Scientist: What surface of the target does this binder cover?

Colleague: The target is a bacterial enoyl-ACP reductase-like protein. The binder's helix lies across a largely nonpolar patch, while its first strand pairs with an exposed target strand. Every structure and binding outcome here is computed, and none is measured.

Scientist: The target sequence is MHEVAAYYGRLNCLVNLSATYLDDGVVSGRETWLTALNINVVSAVRAAQLVHPYFMIAGGGAIVSFTSISSSVAQTGRWLYPASKATLLQVTRSMAMDYAADHIRVNSVSPGWTWSRVMDELTQGNRQKTDEIAADYHLLGRVGDPEEIAQVVAFLLSDLASFVTGADYTVDGGYSAMGPEQAKPAISRLAE

The starting binder is GEEEDDFAEDLIFAIIFFLIKFFRRNSSRPFFIIVNVFDDDSRKFYFIYISSHGITIFIDRRR

Modelled complex:
Amino acid sequence: MHEVAAYYGRLNCLVNLSATYLDDGVVSGRETWLTALNINVVSAVRAAQLVHPYFMIAGGGAIVSFTSISSSVAQTGRWLYPASKATLLQVTRSMAMDYAADHIRVNSVSPGWTWSRVMDELTQGNRQKTDEIAADYHLLGRVGDPEEIAQVVAFLLSDLASFVTGADYTVDGGYSAMGPEQAKPAISRLAE
Amino acid sequence: GEEEDDFAEDLIFAIIFFLIKFFRRNSSRPFFIIVNVFDDDSRKFYFIYISSHGITIFIDRRR
Repeated sequence: MHEVAAYYGRLNCLVNLSATYLDDGVVSGRETWLTALNINVVSAVRAAQLVHPYFMIAGGGAIVSFTSISSSVAQTGRWLYPASKATLLQVTRSMAMDYAADHIRVNSVSPGWTWSRVMDELTQGNRQKTDEIAADYHLLGRVGDPEEIAQVVAFLLSDLASFVTGADYTVDGGYSAMGPEQAKPAISRLAE
Repeated sequence: GEEEDDFAEDLIFAIIFFLIKFFRRNSSRPFFIIVNVFDDDSRKFYFIYISSHGITIFIDRRR
């Protein structure tokens, strides 16, 4: 961190993308728990602490941390990742509260399913199949693109978001707004 | 799993490229961004520094 400030002379934005999907669910041992929490939560806190003096020199700043749709709902077999991301969601609020006097805004983004090279390779480029499967879980009927996540991150880092702090932005095509019926009404099944 | 770790890497690169493009087009001020990253393959933390002048990668060697 010190080398970065010396080389460029200024620092006013932080993006916390540090994460692992390490999770053995119900059988996760102590060391696995501590590792997941260290990578997914503590690293974001430490990064914020390290950049804070430089944000003070810059007269303020903005922080965006990557939470998850898993922060708020259970997923079968996943204990560490959802717990860590729920913790980070609350840490985001605490940082926003305590950094507000320093002119530092702190927000999170919670992505839904997002197209990637791995997903491209797994499906042999079959985006249509991926979107058809995702349609059961996303109101917008598809997976997102990384650029759609990045646009919200850029907004939250920019002065356009000057009154936004302590917020979590779900960028998930409606995934987290959907109830247990998903996109398929249960009433028609009852009438059959 | 390893597929999920590769997803994070792809997202990181897409975010970095978009942030550079967005801020160069939409800001008259210099911008200075740190991206905090963990690479599951190497088990290392990285800081990626992005500015209006370029990108620099620093390995975080803290314990």

Each mutant is compared with the template, the best binder so far. Is the binder worse after F7L, F32Y and I33T?

Colleague: No, it is predicted to bind better, and becomes the template. In the helix, L7 keeps target S116 and trades V118 for T114. On the first strand, Y32 keeps its backbone pairing and adds packing on target L11, while T33 touches target C13 as isoleucine does. The fit may be closer, but no single mutation can take the credit.

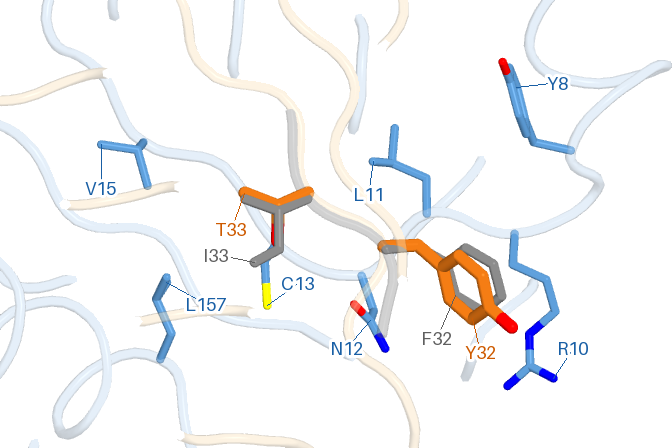
F32Y and I33T near target R10, L11, N12 and C13, with old side chains gray, new ones orange and target residues blue. Dashes in these pictures mark polar contacts in a single prediction; a bond that most other predictions lack is treated as absent in the text.

Scientist: Do F22Y and F45Y improve complementarity?

Colleague: No, predicted binding is about unchanged, so the template stays. In the helix, Y22 gains a hydrogen bond to target S158 but loses A154, F155 and L160, perhaps an even trade. On the second strand, Y45 keeps target I39 and S43.

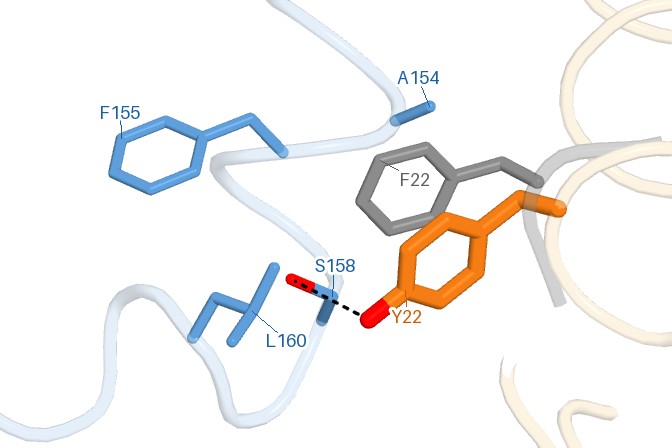
F22Y beside target A154, F155, S158 and L160.

Scientist: Would the I15V, L19W mutant bind weaker or stronger?

Colleague: Weaker, the predictions say. Both sit in the helix. The shorter V15 keeps target A150 but loses F66, and W19 has no lasting contact where leucine rests on target A154 and L157. Valine seems too small for its spot and tryptophan too bulky, though either could account for the loss.

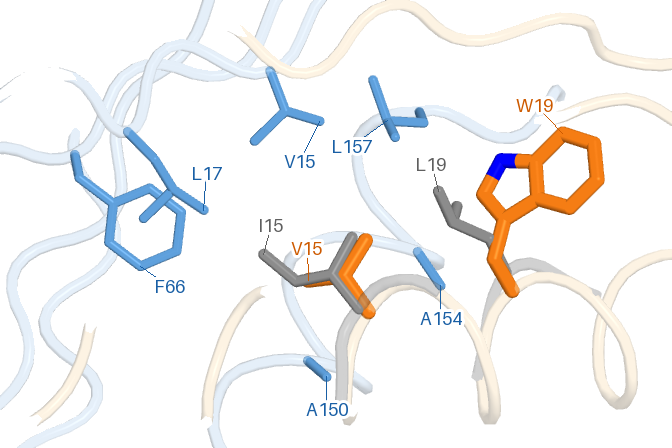
I15V and L19W near target F66, A150, A154 and L157.

Scientist: Is the binder worse after L19V, F31Q and N36Y?

Colleague: Yes, it is predicted to be far worse, with no reliable placement on the target. In the template, L19 touches target A154 and L157, and F31, on the first strand, touches target C13, L157 and S158. Further along that strand, N36 hydrogen-bonds to target N16 and the S43 backbone. Lost nonpolar packing and a crowded polar site are plausible causes, but there are no new contacts to check.

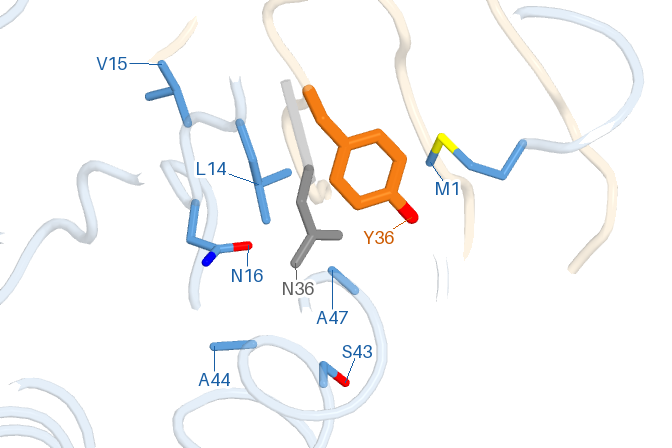
N36Y near target N16, S43 and A47.

Scientist: Do F18L, N36H and F38T improve the fit?

Colleague: No, predicted binding worsens. In the helix, L18 keeps target E147, A150 and Q151. H36 preserves the strand pairing and the bond to target N16, but loses the one to the S43 backbone. In the following loop, T38 keeps target S18 and loses I39. These last losses may explain the decline.

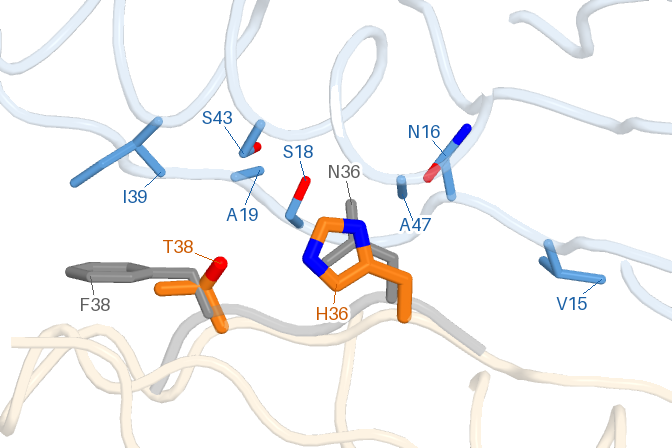
N36H and F38T near target N16, S18, I39 and S43.

Scientist: Weaker or stronger with E3W and D5W?

Colleague: Probably neither, as the predictions are roughly equal. Both lie in the N-terminal loop. Position 3 swaps target V118 for L122, and position 5 has no lasting contact either way. Large aromatics seem to add little at this fringe.

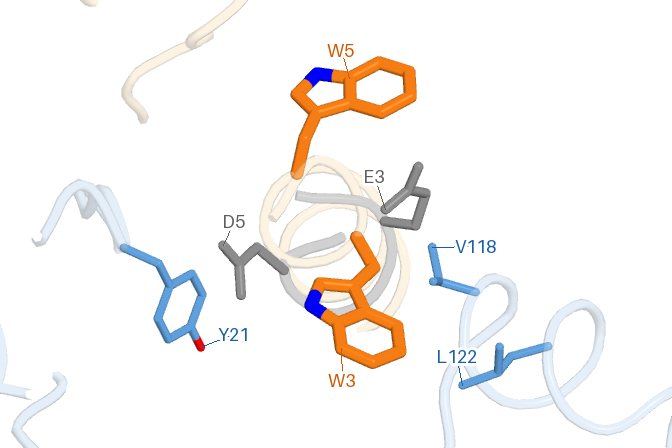
E3W and D5W near target Y21, V118 and L122.

Scientist: Do F18D, I34L and R62V make a worse binder?

Colleague: No, it is expected to bind about the same, and the template stays. D18 keeps target A150 and Q151 but loses E147, suggesting the ring is dispensable. On the first strand, L34 loses target M1 and L11 but retains L14 and the backbone pairing, which may matter more. On the third strand, R62 only grazes the target, so valine has little to lose.

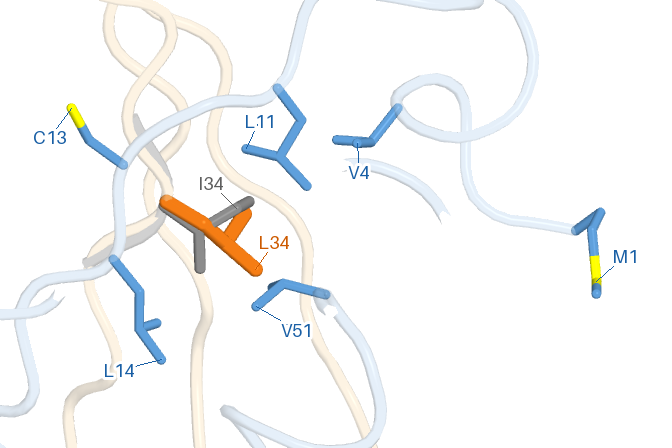
I34L among target M1, L11, C13 and L14.

Scientist: Do E4H and F38D improve complementarity?

Colleague: Yes, predicted binding improves, and this becomes the template. Position 4, in the N-terminal loop, goes from brushing target V118 to no lasting contact. Position 38 gives up packing on target S18 and I39 for a backbone hydrogen bond with A19 and a hydrogen bond to S43. Nearby, binder N36 gains a bond to target S43, and binder V37 meets target L17. A small hydrogen-bond acceptor seems to suit the end of the paired strand, though its effect isn't separated from that of E4H.

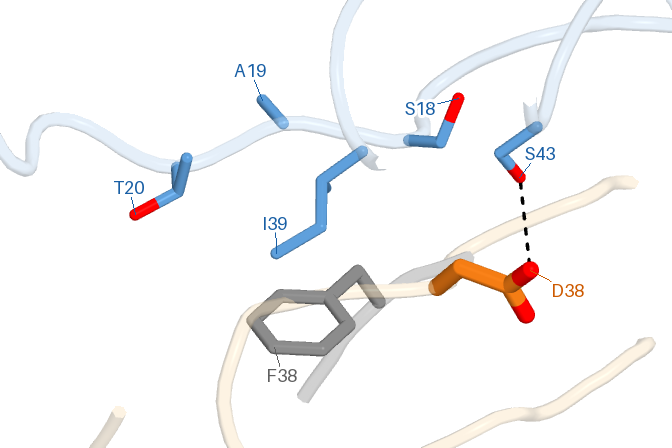
F38D near target S18, A19, I39 and S43.

Scientist: Would D5V, D39E and F58V weaken or strengthen binding?

Colleague: Weaken it, by prediction. V5 leaves its faint contact with target R117 for A19 and Y21, while loop residue 39 skims target A19 and I39 either way. On the third strand, V58 keeps target V4 and adds Y8. Binder D40 loses target T20 and binder F45 loses target L50, but with gains elsewhere, the contacts don't clearly explain the result.

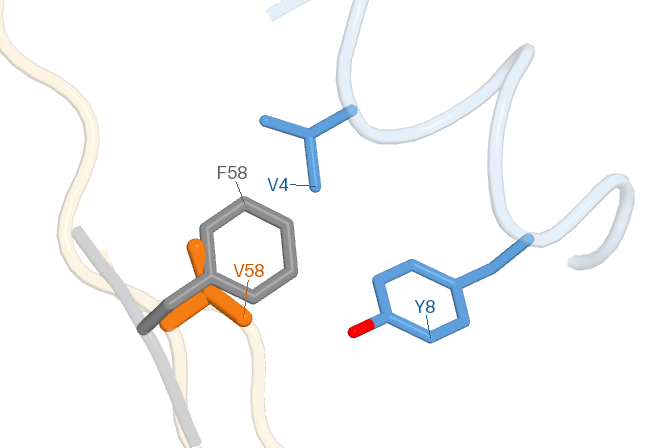
F58V beside target V4 and Y8.

Scientist: Is the binder worse after R43E and F47M?

Colleague: Yes, far worse in the predictions. Both are on the second strand. Position 43 goes from grazing target N38 and I39 to a salt bridge with R46, while M47 keeps target V4 but loses M1. Elsewhere, binder R29 loses its salt bridge with target D159 and its bond to the L157 backbone, ending up near the like charge of target R10. That disruption may outweigh the new salt bridge.

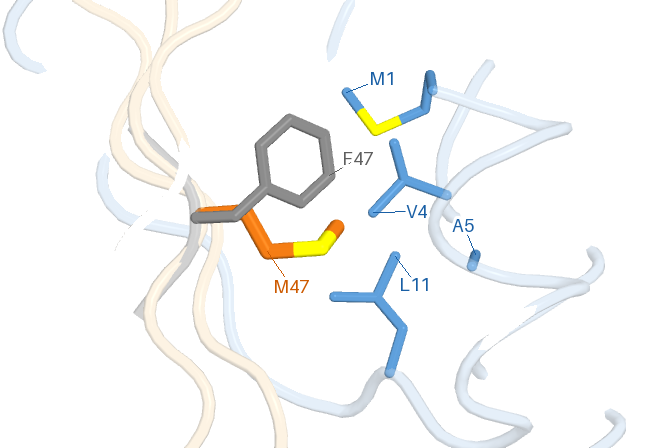
F47M near target M1, V4, A5 and L11.

Scientist: Is complementarity better with P30A, D38F and Y49F?

Colleague: No, predicted binding is much worse, and the binder shifts position. Loop residue A30 keeps the backbone bond to target N12. F38 returns to packing on target S18 and I39, giving up the bonds to A19 and S43. On the second strand, F49 keeps target V4 and Y8 but loses L11. This fits a preference for aspartate at 38, although the other mutations may contribute.

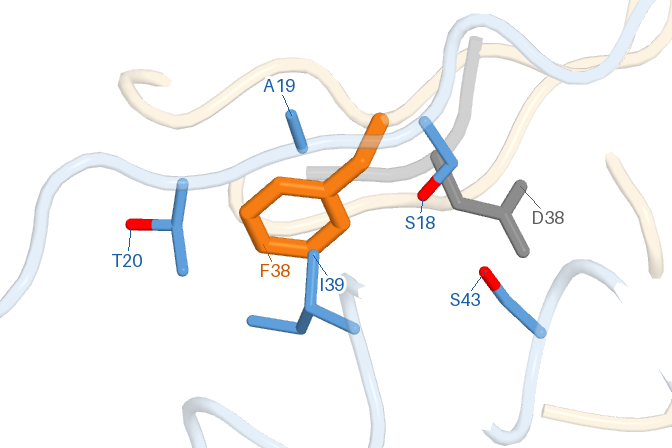
D38F near target S18, A19, I39 and S43.

Scientist: Would the D6A, D10E, L11V mutant bind weaker or stronger?

Colleague: Weaker is the prediction. Just before the helix, A6 loosens the contact with target V118. Within it, E10 keeps target P146, adds S116 and bonds to the R117 backbone. V11 keeps target F66 and P146 but loses L17 and I149. Valine probably underfills this nonpolar pocket, costing more than glutamate gains.

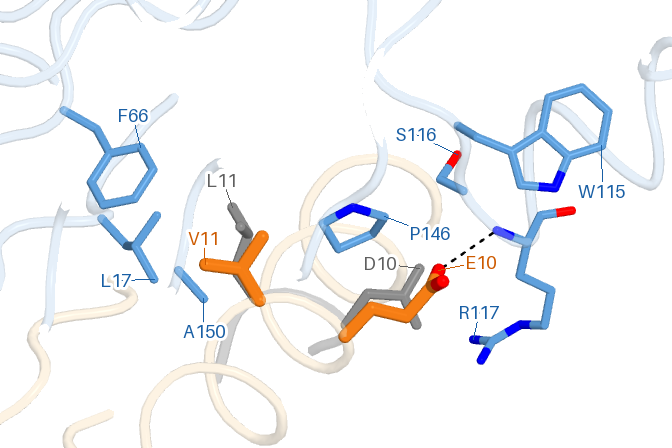
L11V and D10E near target L17, F66, S116, R117 and P146.

Scientist: Do A14L, F18L and T56I leave the binder worse?

Colleague: Yes, it is predicted to be far worse, with no dependable binding arrangement. In the template, helix residue A14 sits against target E147, F18 covers target E147, A150 and Q151, and T56 on the third strand brushes target Y8. An earlier mutant keeps those contacts with L18, so I suspect crowding at 14, though that is an inference.

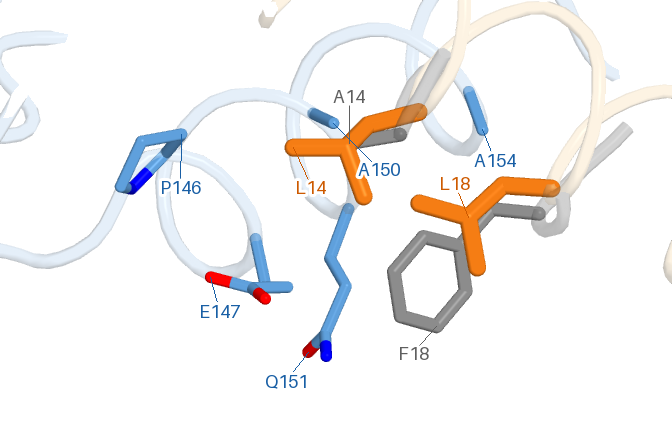
F18L and A14L near target P146, E147, A150 and Q151.

Scientist: Do R29Y and Y32D improve the fit?

Colleague: No, predicted binding worsens greatly, and no convincing complex emerges. Tyrosine cannot replace the salt bridge from loop residue R29 to target D159. Aspartate lacks the ring that Y32 lays against target R10, L11 and N12. Either loss could unsettle that end of the strand pairing.

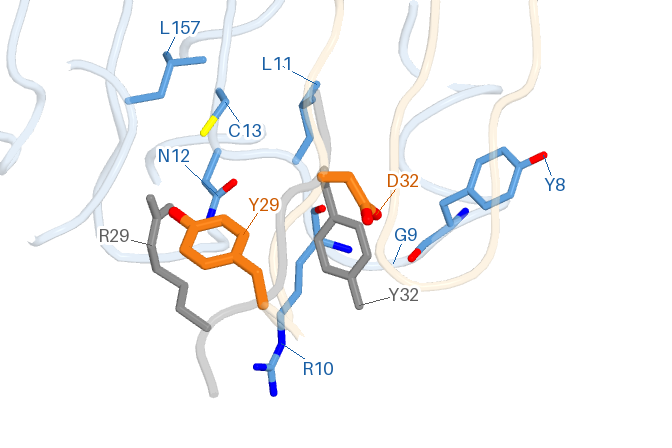
Y32D and R29Y near target R10, L11, N12 and L157.

Scientist: Weaker or stronger with Y32M, F45M and H53Y?

Colleague: Much weaker, the predictions say. M32 packs on target V4, Y8 and L11, and its backbone pairs with R10 and N12 instead of N12 and C13. M45 keeps target L50 and trades M1 for A47, while loop position 53 makes no lasting contact either way. Binder R29 again leaves target D159 and nears R10. A ring at 32 may help keep the strands aligned.

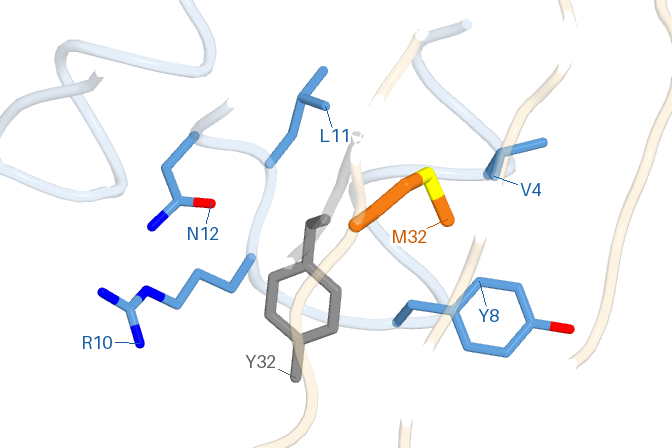
Y32M near target V4, Y8, R10, L11 and N12.

Scientist: Which design is best overall?

Colleague: The one carrying E4H, F7L, F32Y, I33T and F38D. It is predicted to bind far better than the starting binder, with a confidently modelled interface.

Its sequence is GEEHDDLAEDLIFAIIFFLIKFFRRNSSRPFYTIVNVDDDDSRKFYFIYISSHGITIFIDRRR

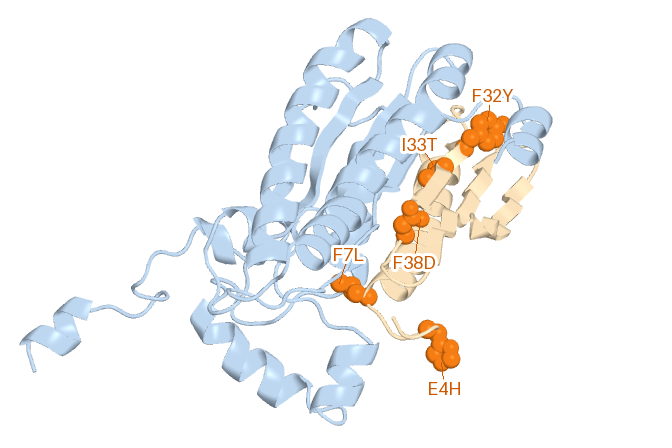
The final complex, with the target pale blue, the binder pale orange and side chains that differ from the start as orange spheres.

Scientist: So what does this target want from a binder?

Colleague: The predictions favor a strand, binder residues 32 to 36, whose backbone pairs with the target between N12 and S18. At one end they favor R29 reaching target D159, with aromatics at 31 and 32. At the other they favor small polar side chains, N36 and D38, bonding around target N16, A19 and S43.

On the helix, they favor medium aliphatic residues at 11, 15 and 19 against the patch spanning target F66, I149, A150, A154 and L157, with a small residue at 14. Binder F47 and Y49 cover the target's N-terminal helix. Positions 3, 18 and 22 look more tolerant.

Because the mutations come in groups, each preference is an inference. Still, the predictions argue against shortening 11 or 15, adding bulk at 14, 19 or 36, removing the ring at 32, or pulling R29 away from target D159.